# Side-chain changes in a minibinder against an SH3b domain-containing protein

The surface covered by this binder is a patch of strands and loops, rich in aromatic and aliphatic side chains, with a few charged ones among them. It belongs to an SH3b domain-containing protein from Winogradskyella sp. J14-2. All structures and outcomes here are computed predictions, untested by experiment.

Target sequence: MFNSLLAQQNDNQDCEFKPFEVYINDTDIYSNLRDAPNGDIVFKINNKLSDNSVLTVIGYKNGWFKVNEINGIYYNFTLSDVEVWIHQSIVDTAFTYSTDLLDKPKGKKVVTIPQETTGGFSILDMHCNWIKLKTKDGTGWVPSEKLCGSPVTTCP

Starting binder: NDKEKKHKSERRYAVMNQFAEALLEQFAALLEKNNGGDGPDDDDLVALAQQIIDVLELAAERYNSPKAQIKLKYLKRFLKENGDDFEDDDR

Backbone model:
């Protein structure tokens, strides 16, 4: 039977990045988009205009998110065949529903974040489709599919 | 070396061109809503227009485009008519 083939694979070999959404949370007037992780600035998001913008993350490297879409009132575009990166420290994410934080990917529950807790969760690290978050109730890992890129109630 | 610097510069301008094109498209859509009385504040449109000008001017040094120059003229006129009057006009 092929059940043993599924059991032989480890998490690194089955690792799949799944896109997720973030929003800008930066106290500076501008938030920088760069051409590589820690690369040259190619665009400065004006934070007067970014309050409603959601960014789609399609990659991660050493604290930097690769983004290919921005959806908002003023910034609304999809990028193709180019690389654009934003630092994890100036973006946050949120949940729509009550979500458990785990001590490691596929690990044990550390804390449950209640549904009434809104966004503003800092992103500390990422591995495959798992994201390490810091919240007021604790720190832990969650699948990226649980995230909503906007703290408003319109997230599905 | 000079070849590597040239390729990096071309990639950067390709990114900037995509931003400029997308922002211009969004600006045109927002301006049309604003003319219908249903759009954003003029101050926000001015801030967006200024960002597009900044991207286009940087790209124009590398990429000589008559279409970009025409778009720059329209945006600069928009800013003059609706925008920041930090220029001293005492008359």
């Amino acid at each position: 039977m092929f059940n043993s083939l599924l059991a032989q694979q480890n998490d690194n070999q089955d690792c799949e990045f799944k896109p997720f959404e973030v929003y800008i949370n930066d106290t500076d007037i501008y938030s920088n988009l760069r051409d590589a992780p820690n690369g040259d600035i190619v665009f400065k998001i004006n934070n007067k205009l970014s309050d409603n913008s959601v960014l789609t993350v399609i990659g991660y490297k050493n604290g930097w998110f690769k983004v290919n879409e921005i959806n908002g009132i003023y910034y609304n575009f999809t990028l193709s065949d180019v690389e654009v990166w934003i630092h994890q420290s100036i973006v946050d994410t949120a949940f729509t529903y009550s979500t458990d934080l785990l001590d490691k990917p596929k690990g044990k529950k550390v804390v449950t974040i209640p549904q009434e807790t809104t966004g503003g969760f800092s992103i500390l690290d990422m591995h495959c489709n798992w994201i390490k978050l810091k919240t007021k109730d604790g720190t832990g890992w969650v699948p990226s599919e649980k995230l909503c890129g906007s703290p408003v109630t319109t997230c599905p | 070396n000079d070849k590597e610097k040239k390729h990096k510069s071309e990639r950067r301008y390709a990114v900037m061109n995509q931003f400029a094109e997308a922002l211009l498209e969004q600006f045109a859509a927002l301006l049309e809503k604003n003319n219908g009385g249903d759009g954003p504040d003029d101050d926000d449109l001015v801030a967006l227009a200024q960002q597009i000008i900044d991207v286009l001017e940087l790209a124009a040094e590398r990429y000589n485009s008559p279409k970009a120059q025409i778009k720059l003229k329209y945006l600069k006129r928009f800013l003059k008519e609706n925008g920041d009057d930090f220029e001293d006009d005492d008359r």

The 91-residue binder used two helices. Helix 1 placed Phe19 among target Leu33, Phe43, Phe77, Leu79 and Val84, and made salt bridges to target Asp40. Helix 2 covered target Phe43, Leu49, Tyr74 and Tyr75. Each trial changed the template, meaning the best binder so far, and was compared with it.

## 1. Asp43Glu

As a variant of the template, Asp43Glu was predicted to bind about equally well. Both acids at this helix 2 position only grazed target Lys48, so the extra length produced no salt bridge. The change was dropped.

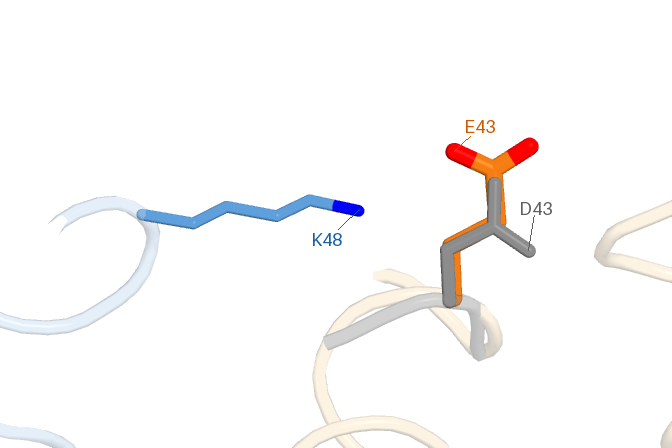
Asp43Glu beside target Lys48, with the old side chain gray, the new one orange and the target blue. The close-ups each come from a single predicted structure, whose polar contacts are dashed; the text follows the consensus of the predictions, so the two can differ.

## 2. Ala22Arg + Gln26Leu + Leu48Phe

With Ala22Arg + Gln26Leu + Leu48Phe, predicted affinity fell below the template's. In helix 1, Arg22 still met target Phe77, while Leu26 lay against target Tyr74, Tyr75 and Asn76 but lost glutamine's hydrogen bond to the backbone of target Ile73. In helix 2, Phe48 pressed against target Leu49, Tyr74 and Tyr75, which leucine had only brushed.

The lost bond may have outweighed the added packing, though no change was isolated. None was kept.

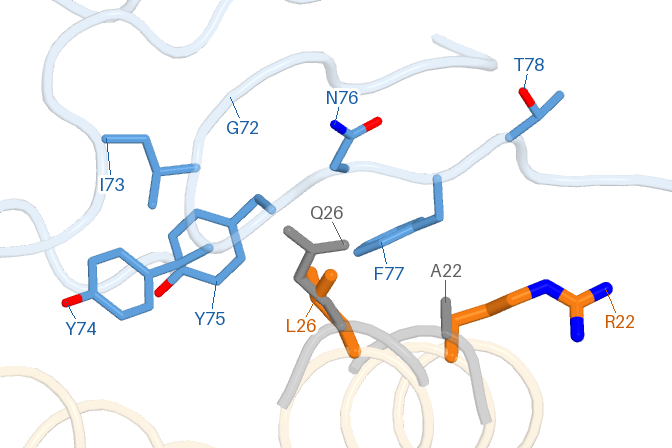
Gln26Leu and Ala22Arg along the target stretch from Gly72 to Thr78.

## 3. Tyr63Lys

Introducing Tyr63Lys left predicted affinity essentially unchanged. Neither the ring nor the amine at this helix 2 position made a lasting target contact, and tyrosine stayed.

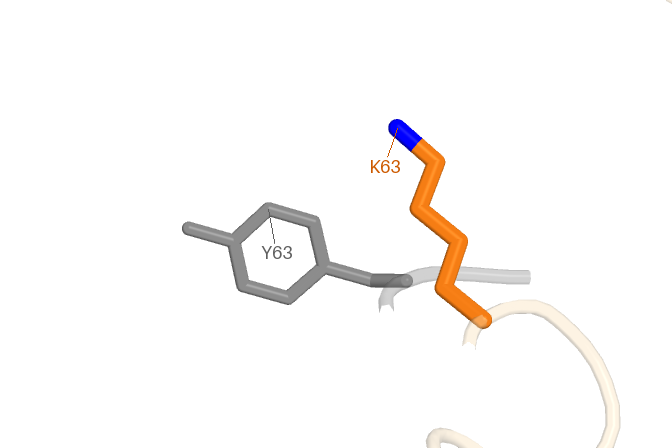
Tyr63Lys, with no target residue close enough to draw.

## 4. Gln18Tyr + Leu23Gly + Pro40Asp

Carrying Gln18Tyr + Leu23Gly + Pro40Asp, the binder roughly matched the template in modelled binding. In helix 1, Tyr18 hydrogen-bonded to the target backbone at Thr78 instead of Ser80 and added packing against target Phe77 and Leu79. Gly23 gave up leucine's contacts with target Phe43 and Tyr75, and binder Asp40, in a loop, lost proline's contact with target Tyr74. Gains and losses may have cancelled, and the template stood.

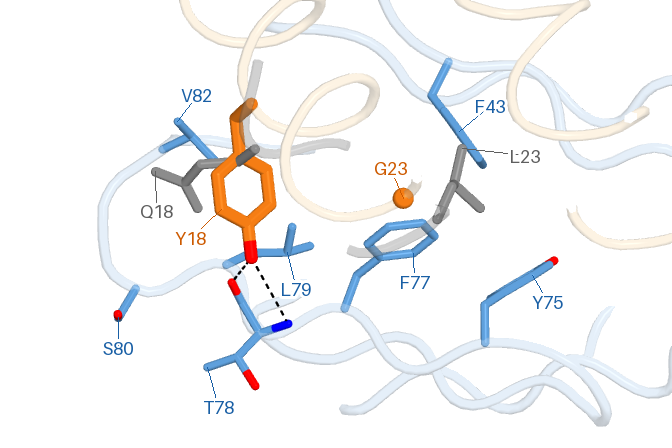
Gln18Tyr and Leu23Gly near target Phe43, Tyr75, Phe77, Thr78, Leu79 and Ser80.

## 5. Asp88Pro

Asp88Pro was predicted to be neutral for binding. Neither residue at this helix 4 position held onto the target, though binder Arg12 gained contact with target Asp35. Proline often disrupts helices, which perhaps mattered little so near the chain end. It was not adopted.

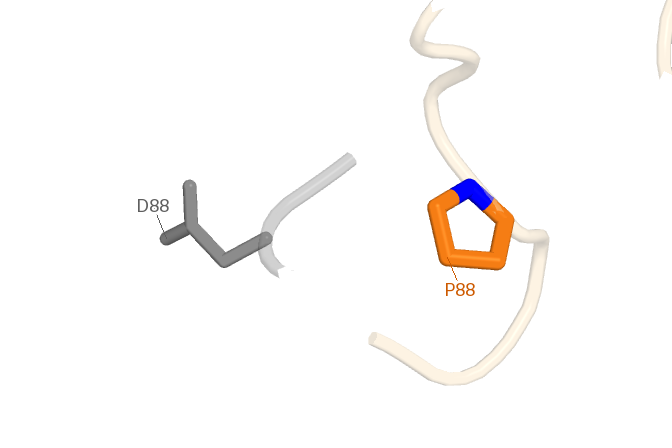
Asp88Pro, with the old binder overlaid on the new pose and no target residue nearby.

## 6. Phe19Leu

For Phe19Leu, the computed verdict was neutral. The smaller helix 1 side chain kept target Phe43, Phe77 and Leu79 but no longer reached target Leu33 or Val84. A hydrophobic group without a ring apparently sufficed, although the template kept phenylalanine.

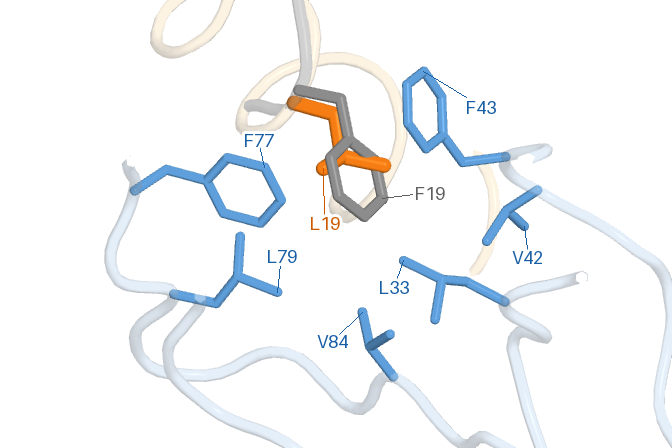
Phe19Leu among target Leu33, Val42, Phe43, Phe77, Leu79 and Val84.

## 7. Phe19Tyr + Pro40Ala + Val55Thr

The Phe19Tyr + Pro40Ala + Val55Thr variant was predicted to be a far weaker binder. It could not be placed reliably on the target, so its contacts are unknown.

In the template, Phe19 occupied the hydrophobic cluster, Pro40 met target Tyr74, and Val55 met target Phe43. Burying a hydroxyl without a partner is costly, and that might have happened at binder position 19 or 55. No single change can be blamed, and all were discarded.

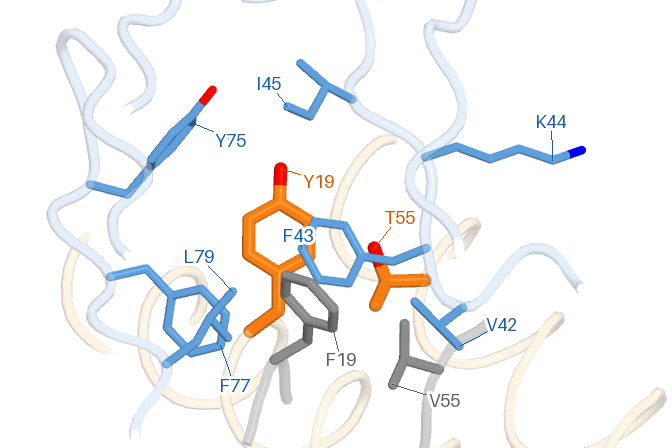
Phe19Tyr and Val55Thr with target residues including Val42, Phe43, Tyr75, Phe77 and Leu79.

## 8. Leu30Val

With Leu30Val, modelled affinity diminished against the template. Both helix 1 residues rested on target Tyr74, so the contacts do not explain the loss. Valine's shorter reach or lower helix propensity could have contributed. Leucine stayed.

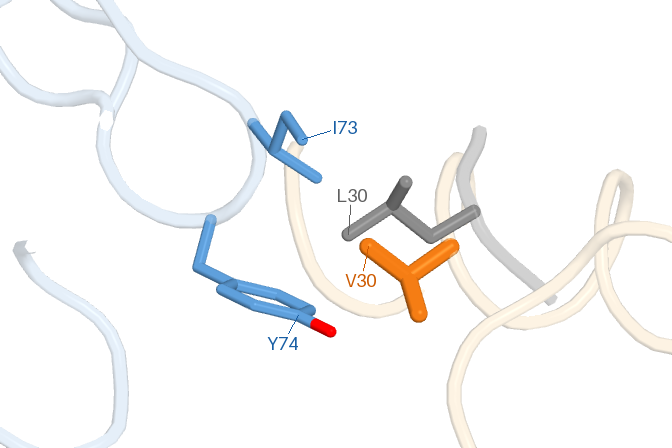
Leu30Val beside target Ile73 and Tyr74.

## 9. Lys6Glu

Introducing Lys6Glu made no real difference to expected affinity. This helix 1 position had no persistent target partner with either charge, and the change was set aside.

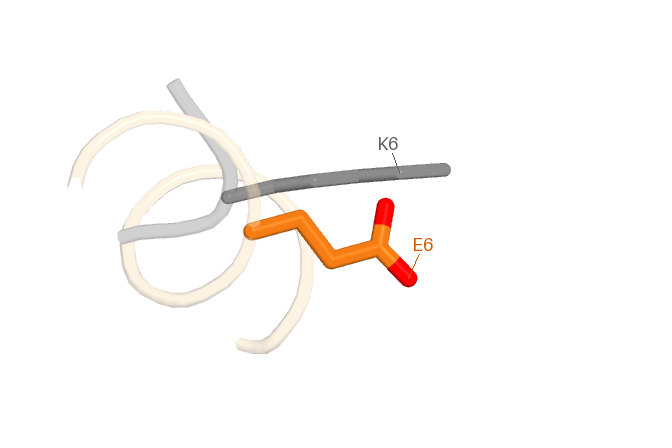
Lys6Glu, with no target residue within drawing range.

## 10. Lys8Arg + Gln51Ile + Phe86Trp

Carrying Lys8Arg + Gln51Ile + Phe86Trp, the binder improved on the template in predicted binding. In helix 1, Arg8 kept the salt bridge to target Asp40 and added one to target Asp35. In helix 2, Ile51 gave up hydrogen bonds to target Tyr75 and the Lys44 backbone, but extended its packing from target Phe43 and Tyr75 to Leu49 and Tyr74. In helix 4, Trp86 reached target Leu49, where phenylalanine had made no regular contact.

A nonpolar residue plausibly suited the aromatic surroundings of binder position 51, but the credit belongs to the set. All three entered the template.

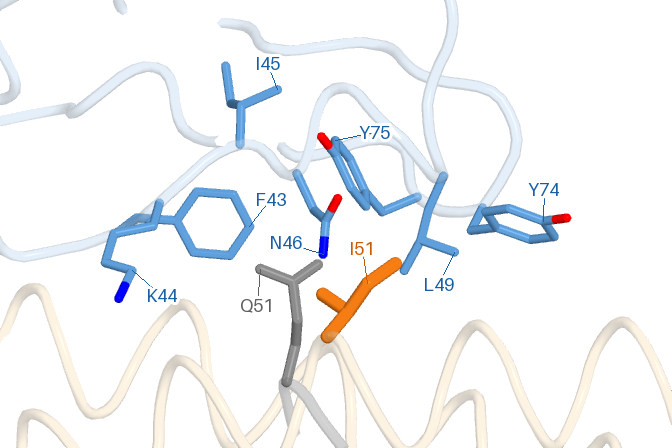
Gln51Ile among target Phe43, Lys44, Leu49, Tyr74 and Tyr75.

## 11. Val55Gln

Applied to this template, Val55Gln was predicted to be beneficial. The helix 2 glutamine preserved valine's packing against target Phe43 and added a hydrogen bond to the backbone of target Val42. Its length probably let the amide reach the strand while its methylenes covered the ring.

Elsewhere, binder Gln26 gained a bond to the backbone of target Asn76, and binder Arg8 lost its bridge to target Asp35. The change was carried forward.

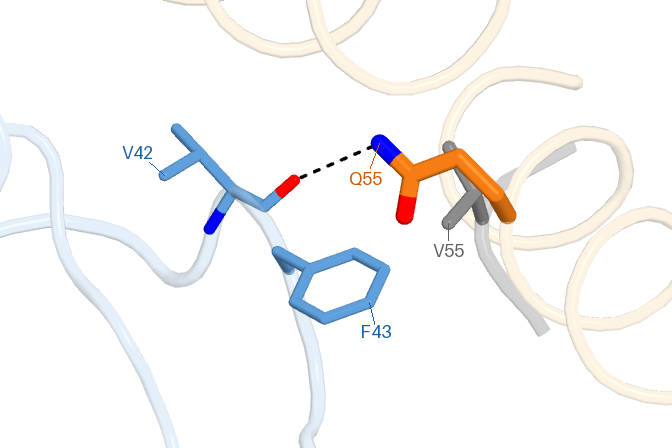
Val55Gln beside target Val42 and Phe43.

## 12. Asp54Ile

The predicted verdict on Asp54Ile was neutral. In helix 2, aspartate had skimmed target Tyr30 and Asn46, whereas isoleucine settled against that tyrosine. The closer packing brought no evident benefit, so aspartate remained.

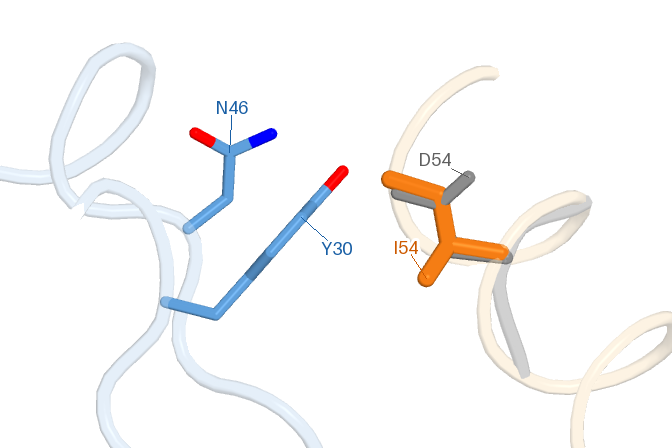
Asp54Ile near target Tyr30 and Asn46.

## 13. Ile51Leu

As a variant of the template, Ile51Leu was modelled as a weaker binder. Leucine kept target Phe43 and Tyr75 but lost target Leu49 and Tyr74. Among other shifts, binder Gln18 lost its bond to the backbone of target Ser80. The two side chains are isomers, which suggests that shape mattered at this helix 2 site beyond hydrophobicity alone. Isoleucine stayed.

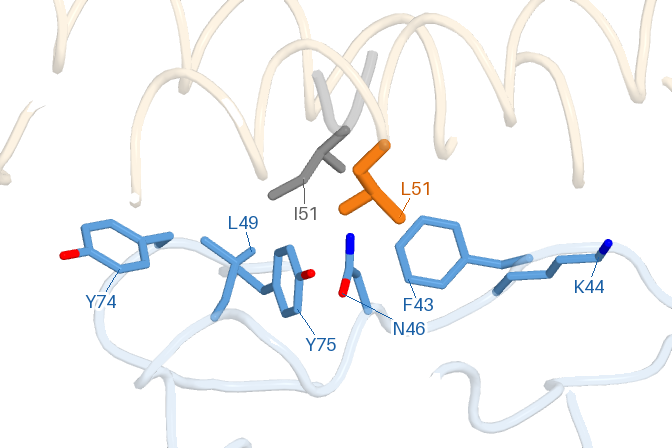
Ile51Leu among target Phe43, Leu49, Tyr74 and Tyr75.

## 14. Asp90Phe

Introducing Asp90Phe increased predicted affinity. Neither residue in this terminal loop made a stable target contact, so direct packing does not explain the gain.

New contacts appeared elsewhere: binder Arg11 formed a salt bridge with target Asp35, binder Leu58 met target Lys44, and binder Tyr63 hydrogen-bonded to the backbone of target Ile41. The binder may have seated itself differently. Phe90 joined the template.

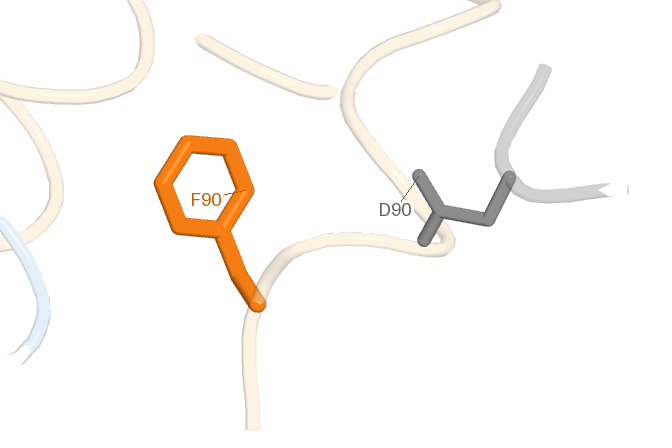
Asp90Phe, with the old binder overlaid on the new pose and no target residue close enough to show.

## 15. Gln18His + Ala22Arg + Leu23Gln

With Gln18His + Ala22Arg + Leu23Gln, all in helix 1, the template's predicted affinity was retained. His18 moved the backbone hydrogen bond from target Ser80 to Thr78 and the packing from target Leu79 to Val82. Arg22 and Gln23 both stayed against target Phe77, though Gln23 lost target Tyr75. These exchanges seemingly balanced, and none was kept.

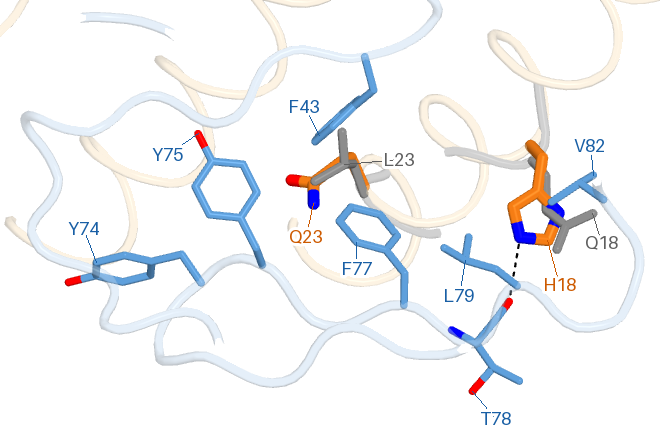
Gln18His and Leu23Gln near target Tyr75, Phe77, Thr78, Leu79 and Val82.

## The resulting design

The best design carried Lys8Arg + Gln51Ile + Val55Gln + Phe86Trp + Asp90Phe. It was predicted to bind far better than the starting binder, with a confidently modelled interface.

Final sequence: NDKEKKHRSERRYAVMNQFAEALLEQFAALLEKNNGGDGPDDDDLVALAQIIIDQLELAAERYNSPKAQIKLKYLKRFLKENGDDWEDDFR

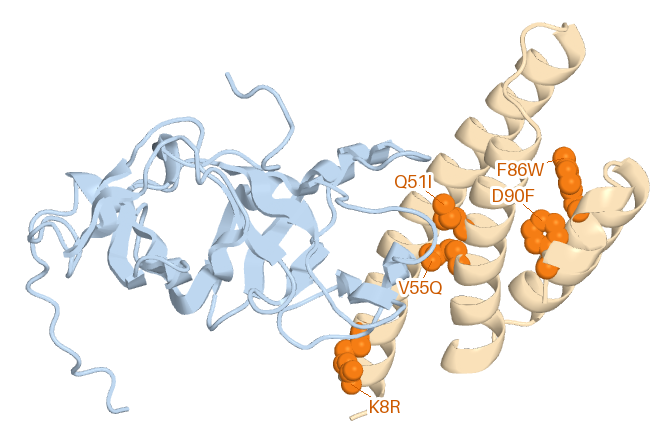
The final complex, with the target pale blue, the binder pale orange and the changed side chains as orange spheres.

## What this target wants

The predictions favor hydrophobic packing supported by hydrogen bonds to the target backbone. Binder position 19 suited phenylalanine or leucine against target Phe43, Phe77 and Leu79. Position 51 preferred isoleucine to leucine, spanning target Phe43, Leu49, Tyr74 and Tyr75. Position 55 favored glutamine, which both packed and reached the target backbone. Binder Gln18 and Gln26 supplied further backbone bonds, while arginines at 8, 11 and 12 paired with target Asp35 or Asp40. Phenylalanine at 90 was also favored, apparently indirectly.

The predictions argue against valine at binder position 30 and leucine at 51. Less certainly, because the changes came in groups, they discourage removing the amide at 26 or placing tyrosine at 19 and threonine at 55.